Side-chain substitutions in a nanobody against 3-methyl-2-oxobutanoate hydroxymethyltransferase

The target sequence, from Mycobacteriaceae and possibly a single domain of the enzyme, was: MRVIALDGGARAIIERLSSQPWGCARFLSVAEPRRNAEEQDWVSLLDTDGAVSSLAEELAAADVVVMVATTGGDAAAASIIGAASTVRAIMTAGVVVREGAAASQTVAVLRPLARVLVVSGHEEDVSDLLSALRA

The starting nanobody, numbered sequentially along its chain, was: QVQLQESGGGLVQPGGSLRLSCIASGRTFSISEMGWFRQVPGKERTFVSGIDVRGGYTYYVNSVKGRFTISRDRAKNTVYLQMNSLKPEDTAVYYCAARLRGSRGSYWGQGTQVTVSS

In silico complex, binder last:
Amino acid sequence: MRVIALDGGARAIIERLSSQPWGCARFLSVAEPRRNAEEQDWVSLLDTDGAVSSLAEELAAADVVVMVATTGGDAAAASIIGAASTVRAIMTAGVVVREGAAASQTVAVLRPLARVLVVSGHEEDVSDLLSALRA
Amino acid sequence: QVQLQESGGGLVQPGGSLRLSCIASGRTFSISEMGWFRQVPGKERTFVSGIDVRGGYTYYVNSVKGRFTISRDRAKNTVYLQMNSLKPEDTAVYYCAARLRGSRGSYWGQGTQVTVSS
Repeated sequence: MRVIALDGGARAIIERLSSQPWGCARFLSVAEPRRNAEEQDWVSLLDTDGAVSSLAEELAAADVVVMVATTGGDAAAASIIGAASTVRAIMTAGVVVREGAAASQTVAVLRPLARVLVVSGHEEDVSDLLSALRA
Repeated sequence: QVQLQESGGGLVQPGGSLRLSCIASGRTFSISEMGWFRQVPGKERTFVSGIDVRGGYTYYVNSVKGRFTISRDRAKNTVYLQMNSLKPEDTAVYYCAARLRGSRGSYWGQGTQVTVSS
């Protein structure tokens, strides 16, 4: 299982969860895009130690991808991760910890992609989903 | 280093087709993904299509799915984007991109202009 945080709020959540003994979960975050005039790049992934990994390498070892977002998420990153997972027949799930309407673009991207999508205001829904997926 | 060179852009009418090419050279053995992005002037560059070099998986942004096909010639280190049923909304500079294993950054071509107009 790969758990991918789409924003800083989600990164904080997965960093707290990663301190627990999970059987087969790897926790990753989308690296913040460097600001420049050329803008979007390929999705770069960081592990909890800040080490760089590629999306293709992580998906080659994944059976399930869980995307986590809070106030906004990175809807463009979610779209790329979702498309790359779907073509590999990797089951996708999402948890959007909503703090208002700002997450709606990410929800719109995830809804047609994710087999399970939880939209809630509680961090515990992330750990509950991971447990239900047997992380 | 990796160097990427695009070709095949041009002017085409709506409903027409173009085939873009991207030749990779240099230390190509580390490439994990190749793909295409596009940029309309004044807007951010956006993802179009990607190919997993090892697994051969191809994937697309929804707006081009069914119209565009990415493919790879392994022997020539070349990636193609076949663009069919072109629309004015597809008008952009198209950039080839390559992602290296373990690298934080990507390599980019110079871009090739695609213009779809009546």

The site on the target comprised a loop carrying Asp41, Trp42 and Ser44, a stretch from Val52 to Glu57, and a helix presenting Ile80, Ala83, Ala84, Val87 and Arg88. All structures and changes in binding described here were computed, and none was observed experimentally. Each candidate was built on the running best, initially the starting nanobody, and compared with it.

The first candidate, G50D with Y57F, was far inferior by the score. In the binder's CDR2, Gly50 had grazed the target's Trp42, while Tyr57 lay against Val87 and Arg88. No reliable pose emerged. A carboxylate beside the indole may have been costly, although the loss of the tyrosine hydroxyl was not tested separately.

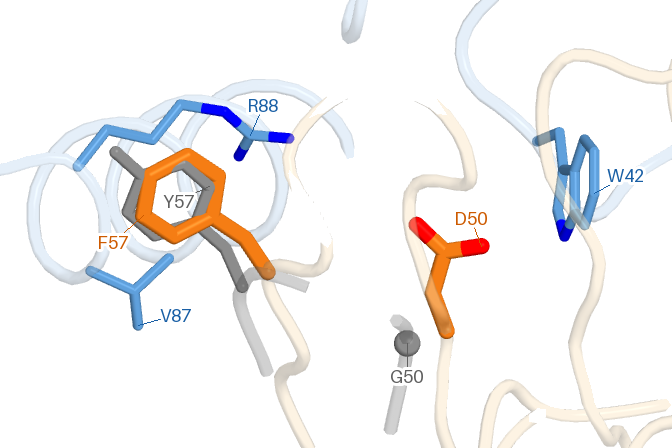
Y57F and G50D near target Trp42, Val87 and Arg88, with old side chains in gray, new ones in orange and target residues in blue. Here and below, any dashes link polar atoms that lie close in one sampled model; a bond that most other predictions lack is treated as absent in the text.

S32Y with E33K also scored as far inferior. In CDR1, Ser32 had lightly touched the target's Ser54 and Ala56, and Glu33 had rested on Trp42 and Ala56. The variant could not be placed with confidence, leaving added bulk and charge reversal as possible causes.

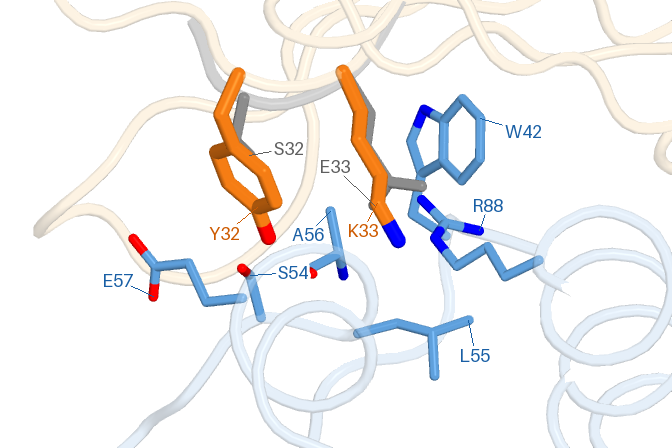
E33K and S32Y, laid onto the earlier pose, near target Trp42, Ser54, Ala56 and Glu57.

Pairing E33I with Y57F gave a far inferior score. Isoleucine offered a nonpolar surface for the target's Trp42 and Ala56, and phenylalanine kept a ring for Val87, yet the pose was uncertain. The earlier contacts did not explain this result.

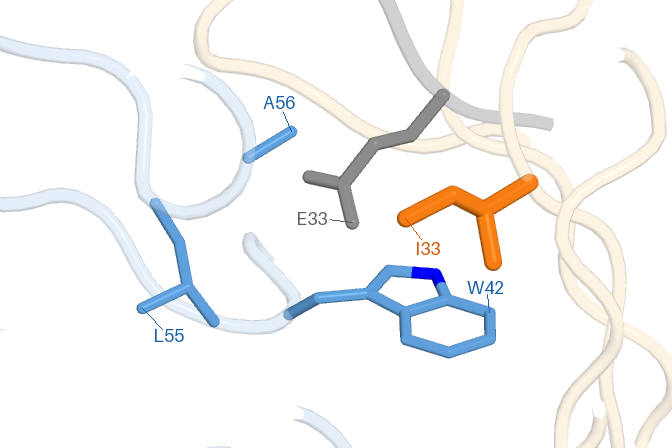
E33I beside target Trp42, Leu55 and Ala56.

G35L with Y59I was far inferior by the score and yielded no dependable pose. The binder's Gly35 had just reached the target's Trp42, while Tyr59 in CDR2 spanned Trp42, Ala83, Ala84 and Val87. Leucine may have crowded the tryptophan, and isoleucine may have covered this patch less well than a ring.

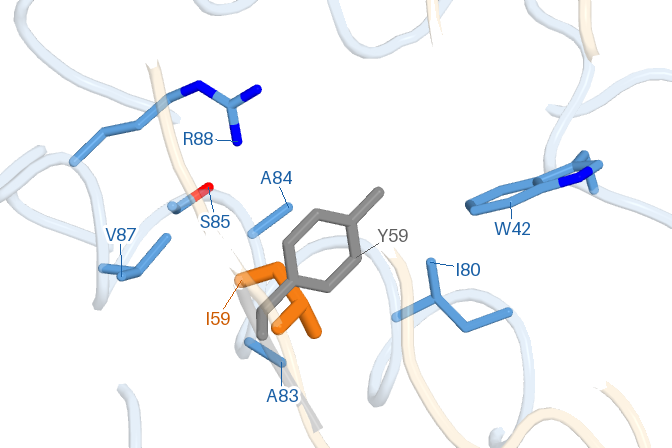
Y59I, laid onto the earlier pose, near target Trp42, Ala83, Ala84 and Val87.

Y59F with S103T was superior by the score and became the running best. Phe59 kept the tyrosine's contacts, which suggested that this nonpolar patch needed no hydroxyl. Thr103 in CDR3 brushed the target's Ser44 as well as Val52. Elsewhere, binder Glu33 gained a hydrogen bond to the Ala56 backbone, Phe37 met Gln40, and Arg45 formed a salt bridge with target Glu39. Neither substitution could be credited alone.

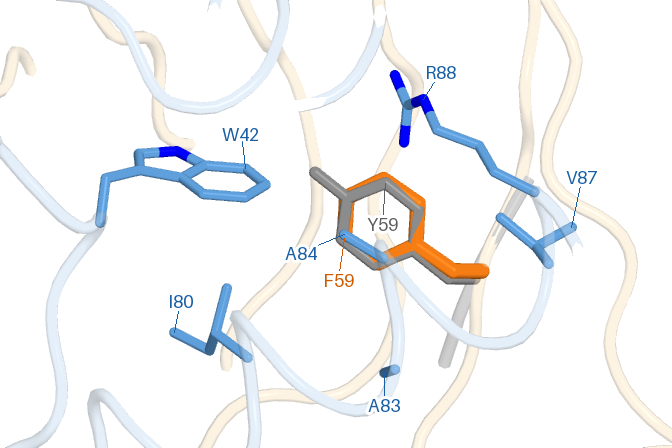
Y59F among target Trp42, Ile80, Ala83, Ala84 and Val87.

T58A with R99K scored as superior, and both were carried forward. Ala58 touched the target's Val87 as lightly as threonine had. Lys99 in CDR3 preserved the arginine's packing against Trp42 and Ser44 and its hydrogen bond to Ser44. Binder Ala97 newly packed against Trp42, so the smaller side chains may have allowed a closer fit.

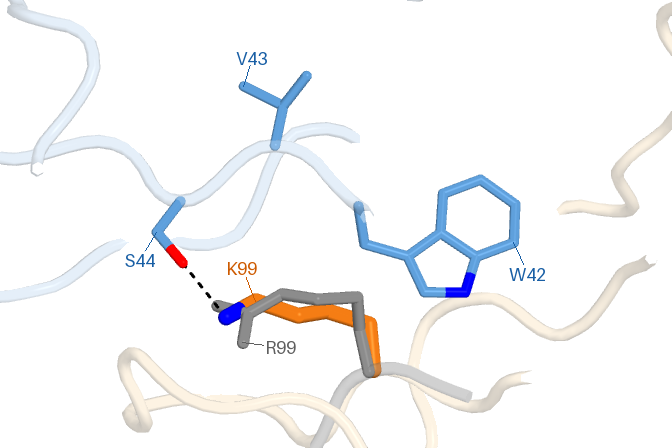
R99K beside target Trp42, Val43 and Ser44.

G35Y with the reversion F59Y proved far inferior by the score. The pose shifted, and Tyr35 grazed the target's Leu55 and Ile80 instead of Trp42. Binder residues 33 and 59 lost Trp42, and Phe37 lost Gln40 and Asp41. Lys99 gained a salt bridge to Asp41, but Arg104 approached the like-charged target Arg34. Since Tyr59 had been accommodated earlier, bulk at position 35 was the likelier cause.

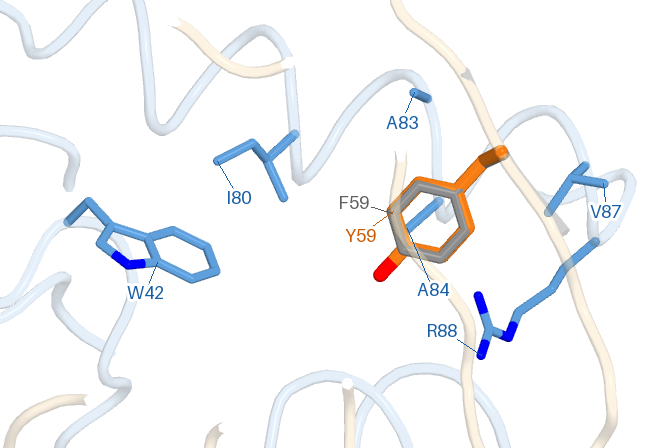
F59Y near target Trp42, Ala83, Ala84 and Val87.

For Y57K with F59L, the score was far inferior and the pose unresolved. Both rings that had covered the target helix around Val87 were gone. Lysine may also have been repelled by Arg88, the salt-bridge partner of binder Asp52.

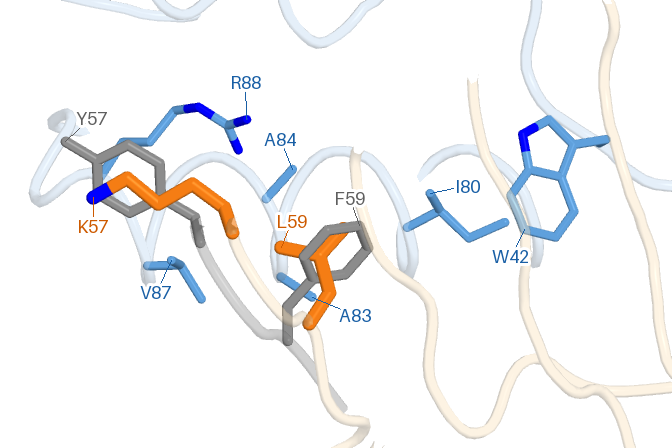
F59L and Y57K near target Trp42, Ala84, Val87 and Arg88.

A58L with A98P was far inferior by the score. The alanines had made only glancing contacts, with the target's Val87 and Trp42 respectively, and no trustworthy pose was found. Proline may have distorted the base of CDR3, or leucine may have been too large.

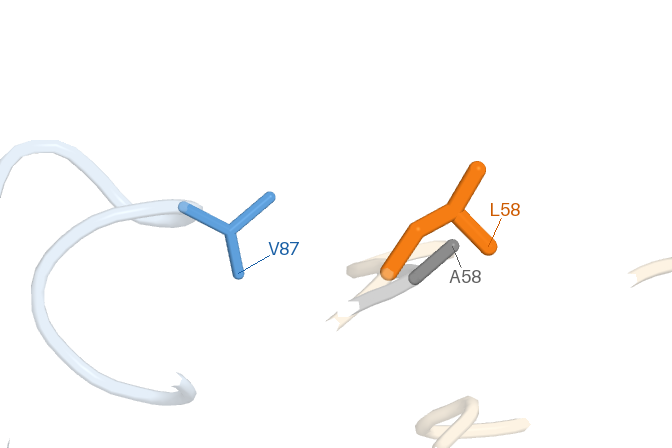
A58L, laid onto the earlier pose, beside target Val87.

The score placed E33Y with S106I far below the running best, and the binding mode was left uncertain. Glu33 had hydrogen-bonded to the target's Ala56 backbone, and Ser106 in CDR3 to Asp41. Isoleucine could not replace the serine's bond and may have set a nonpolar group against the carboxylate.

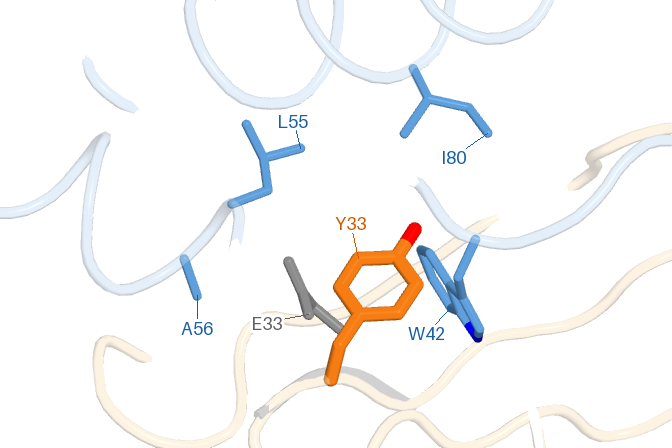
E33Y, laid onto the earlier pose, near target Trp42, Leu55 and Ala56.

G50S with Y57N was likewise far inferior by the score, with no convincing pose. Even serine may have been too large where Gly50 met the target's Trp42, while asparagine offered little of the tyrosine's surface to Val87 and Arg88.

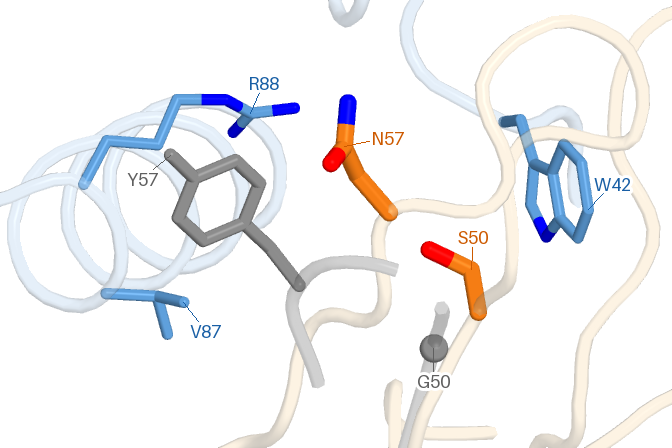
Y57N and G50S near target Trp42, Val87 and Arg88.

Y57H with A97F received a far inferior score. His57 still lay against the target's Val87 and Arg88. Phe97 packed on Trp42 but lacked the backbone hydrogen bond that Ala97 had made to it, and framework residues Glu44 and Thr46 lost contact with target Glu39 and Gln40. The added ring may have pushed this loop away.

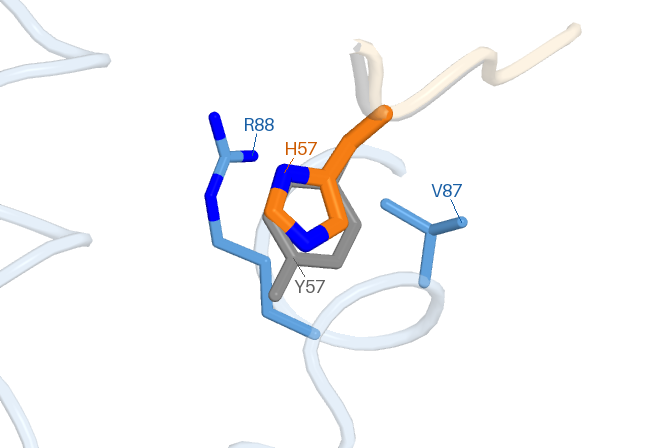
Y57H against target Val87 and Arg88.

E33Y with K99Q was superior by the score and became the running best. Tyr33 gave up the hydrogen bond to the target's Ala56 but added nonpolar Leu55 to its contacts with Trp42 and Ala56. Gln99 stayed against Trp42 and hydrogen-bonded to the Val43 backbone in place of Ser44. Binder Arg104 gained packing on Val52, while Ala97 lost its packing on Trp42. The earlier result with E33Y therefore probably reflected S106I, or a dependence of Tyr33 on the residue at 99.

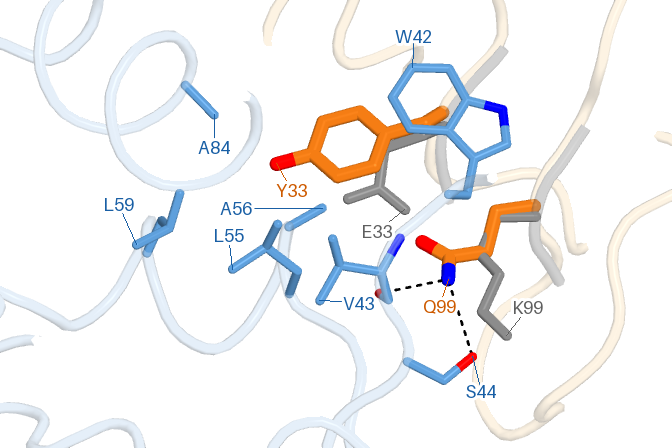
E33Y and K99Q near target Trp42, Val43, Ser44, Leu55 and Ala56.

F59A with R101K was far inferior by the score, and its placement was unreliable. Alanine removed the ring bridging the target's Trp42 and the helix. Lysine retained the charge with which Arg101 in CDR3 had paired with Glu57, so the lost ring seemed the larger disturbance.

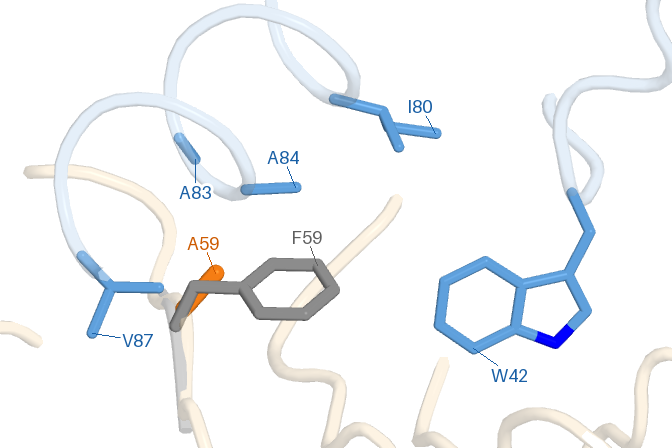
F59A, laid onto the earlier pose, near target Trp42, Ala83, Ala84 and Val87.

Q99W with R104G scored as far inferior and produced no credible pose. Tryptophan may have been too bulky where Gln99 had bonded to the target's Val43. Glycine removed the side chain of Arg104, which had lain against Leu46 and Val52, and may have loosened its backbone bond to Ser44.

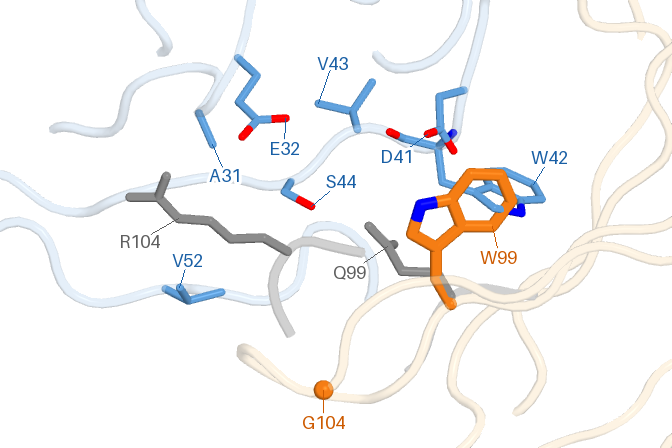
Q99W and R104G, laid onto the earlier pose, near target Trp42, Val43, Ser44 and Val52.

Y33Q with G35Y was far inferior by the score and could not be positioned confidently. Glutamine removed the ring lying on the target's Trp42, Leu55 and Ala56, while tyrosine again filled the space that Gly35 had left beside Trp42.

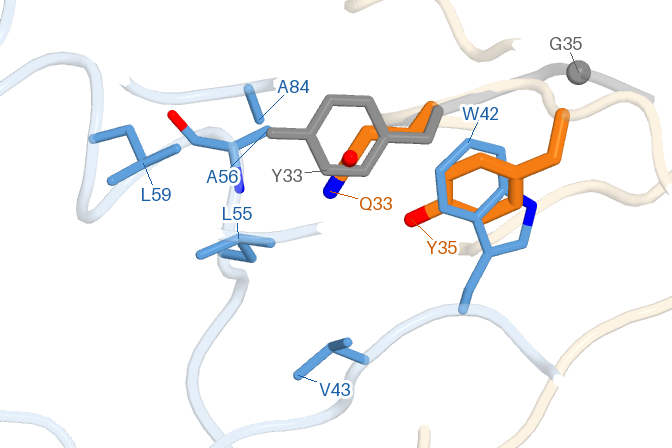
Y33Q and G35Y, laid onto the earlier pose, near target Trp42, Leu55 and Ala56.

The best design overall carried E33Y, T58A, Y59F, R99Q and S103T. It was far superior to the start by the score and had a confidently predicted interface. Its sequence was: QVQLQESGGGLVQPGGSLRLSCIASGRTFSISYMGWFRQVPGKERTFVSGIDVRGGYAFYVNSVKGRFTISRDRAKNTVYLQMNSLKPEDTAVYYCAAQLRGTRGSYWGQGTQVTVSS

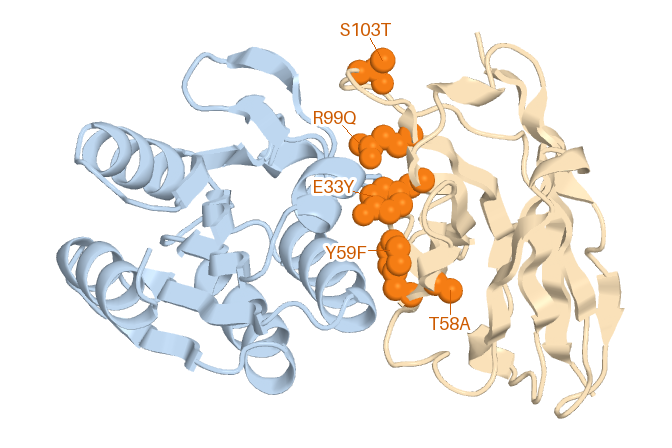
The final complex, with the target in pale blue, the binder in pale orange and side chains that differ from the start as orange spheres.

The predictions favored a binder that enclosed the target's Trp42 with aromatic residues at 33, 37, 47 and 59, while keeping Gly35, Gly50 and Ala97 small. Along the helix, they favored Phe59 on the nonpolar patch, Tyr57 against Val87 and Arg88, and Asp52 paired with Arg88. In CDR3, the preferred design had Gln99 bonding to the Val43 backbone, Arg101 paired with Glu57, Arg104 against Leu46 and Val52, and Ser106 bonding to Asp41. Framework residues 44 to 47 held the target loop from Glu38 to Gln40.

Because substitutions came in pairs, the changes to avoid were inferred rather than isolated. The predictions disfavored candidates that added bulk at 35, 50 or 97 to 99, replaced Tyr57, removed the ring at 59, or gave up the contacts of Arg104 or Ser106.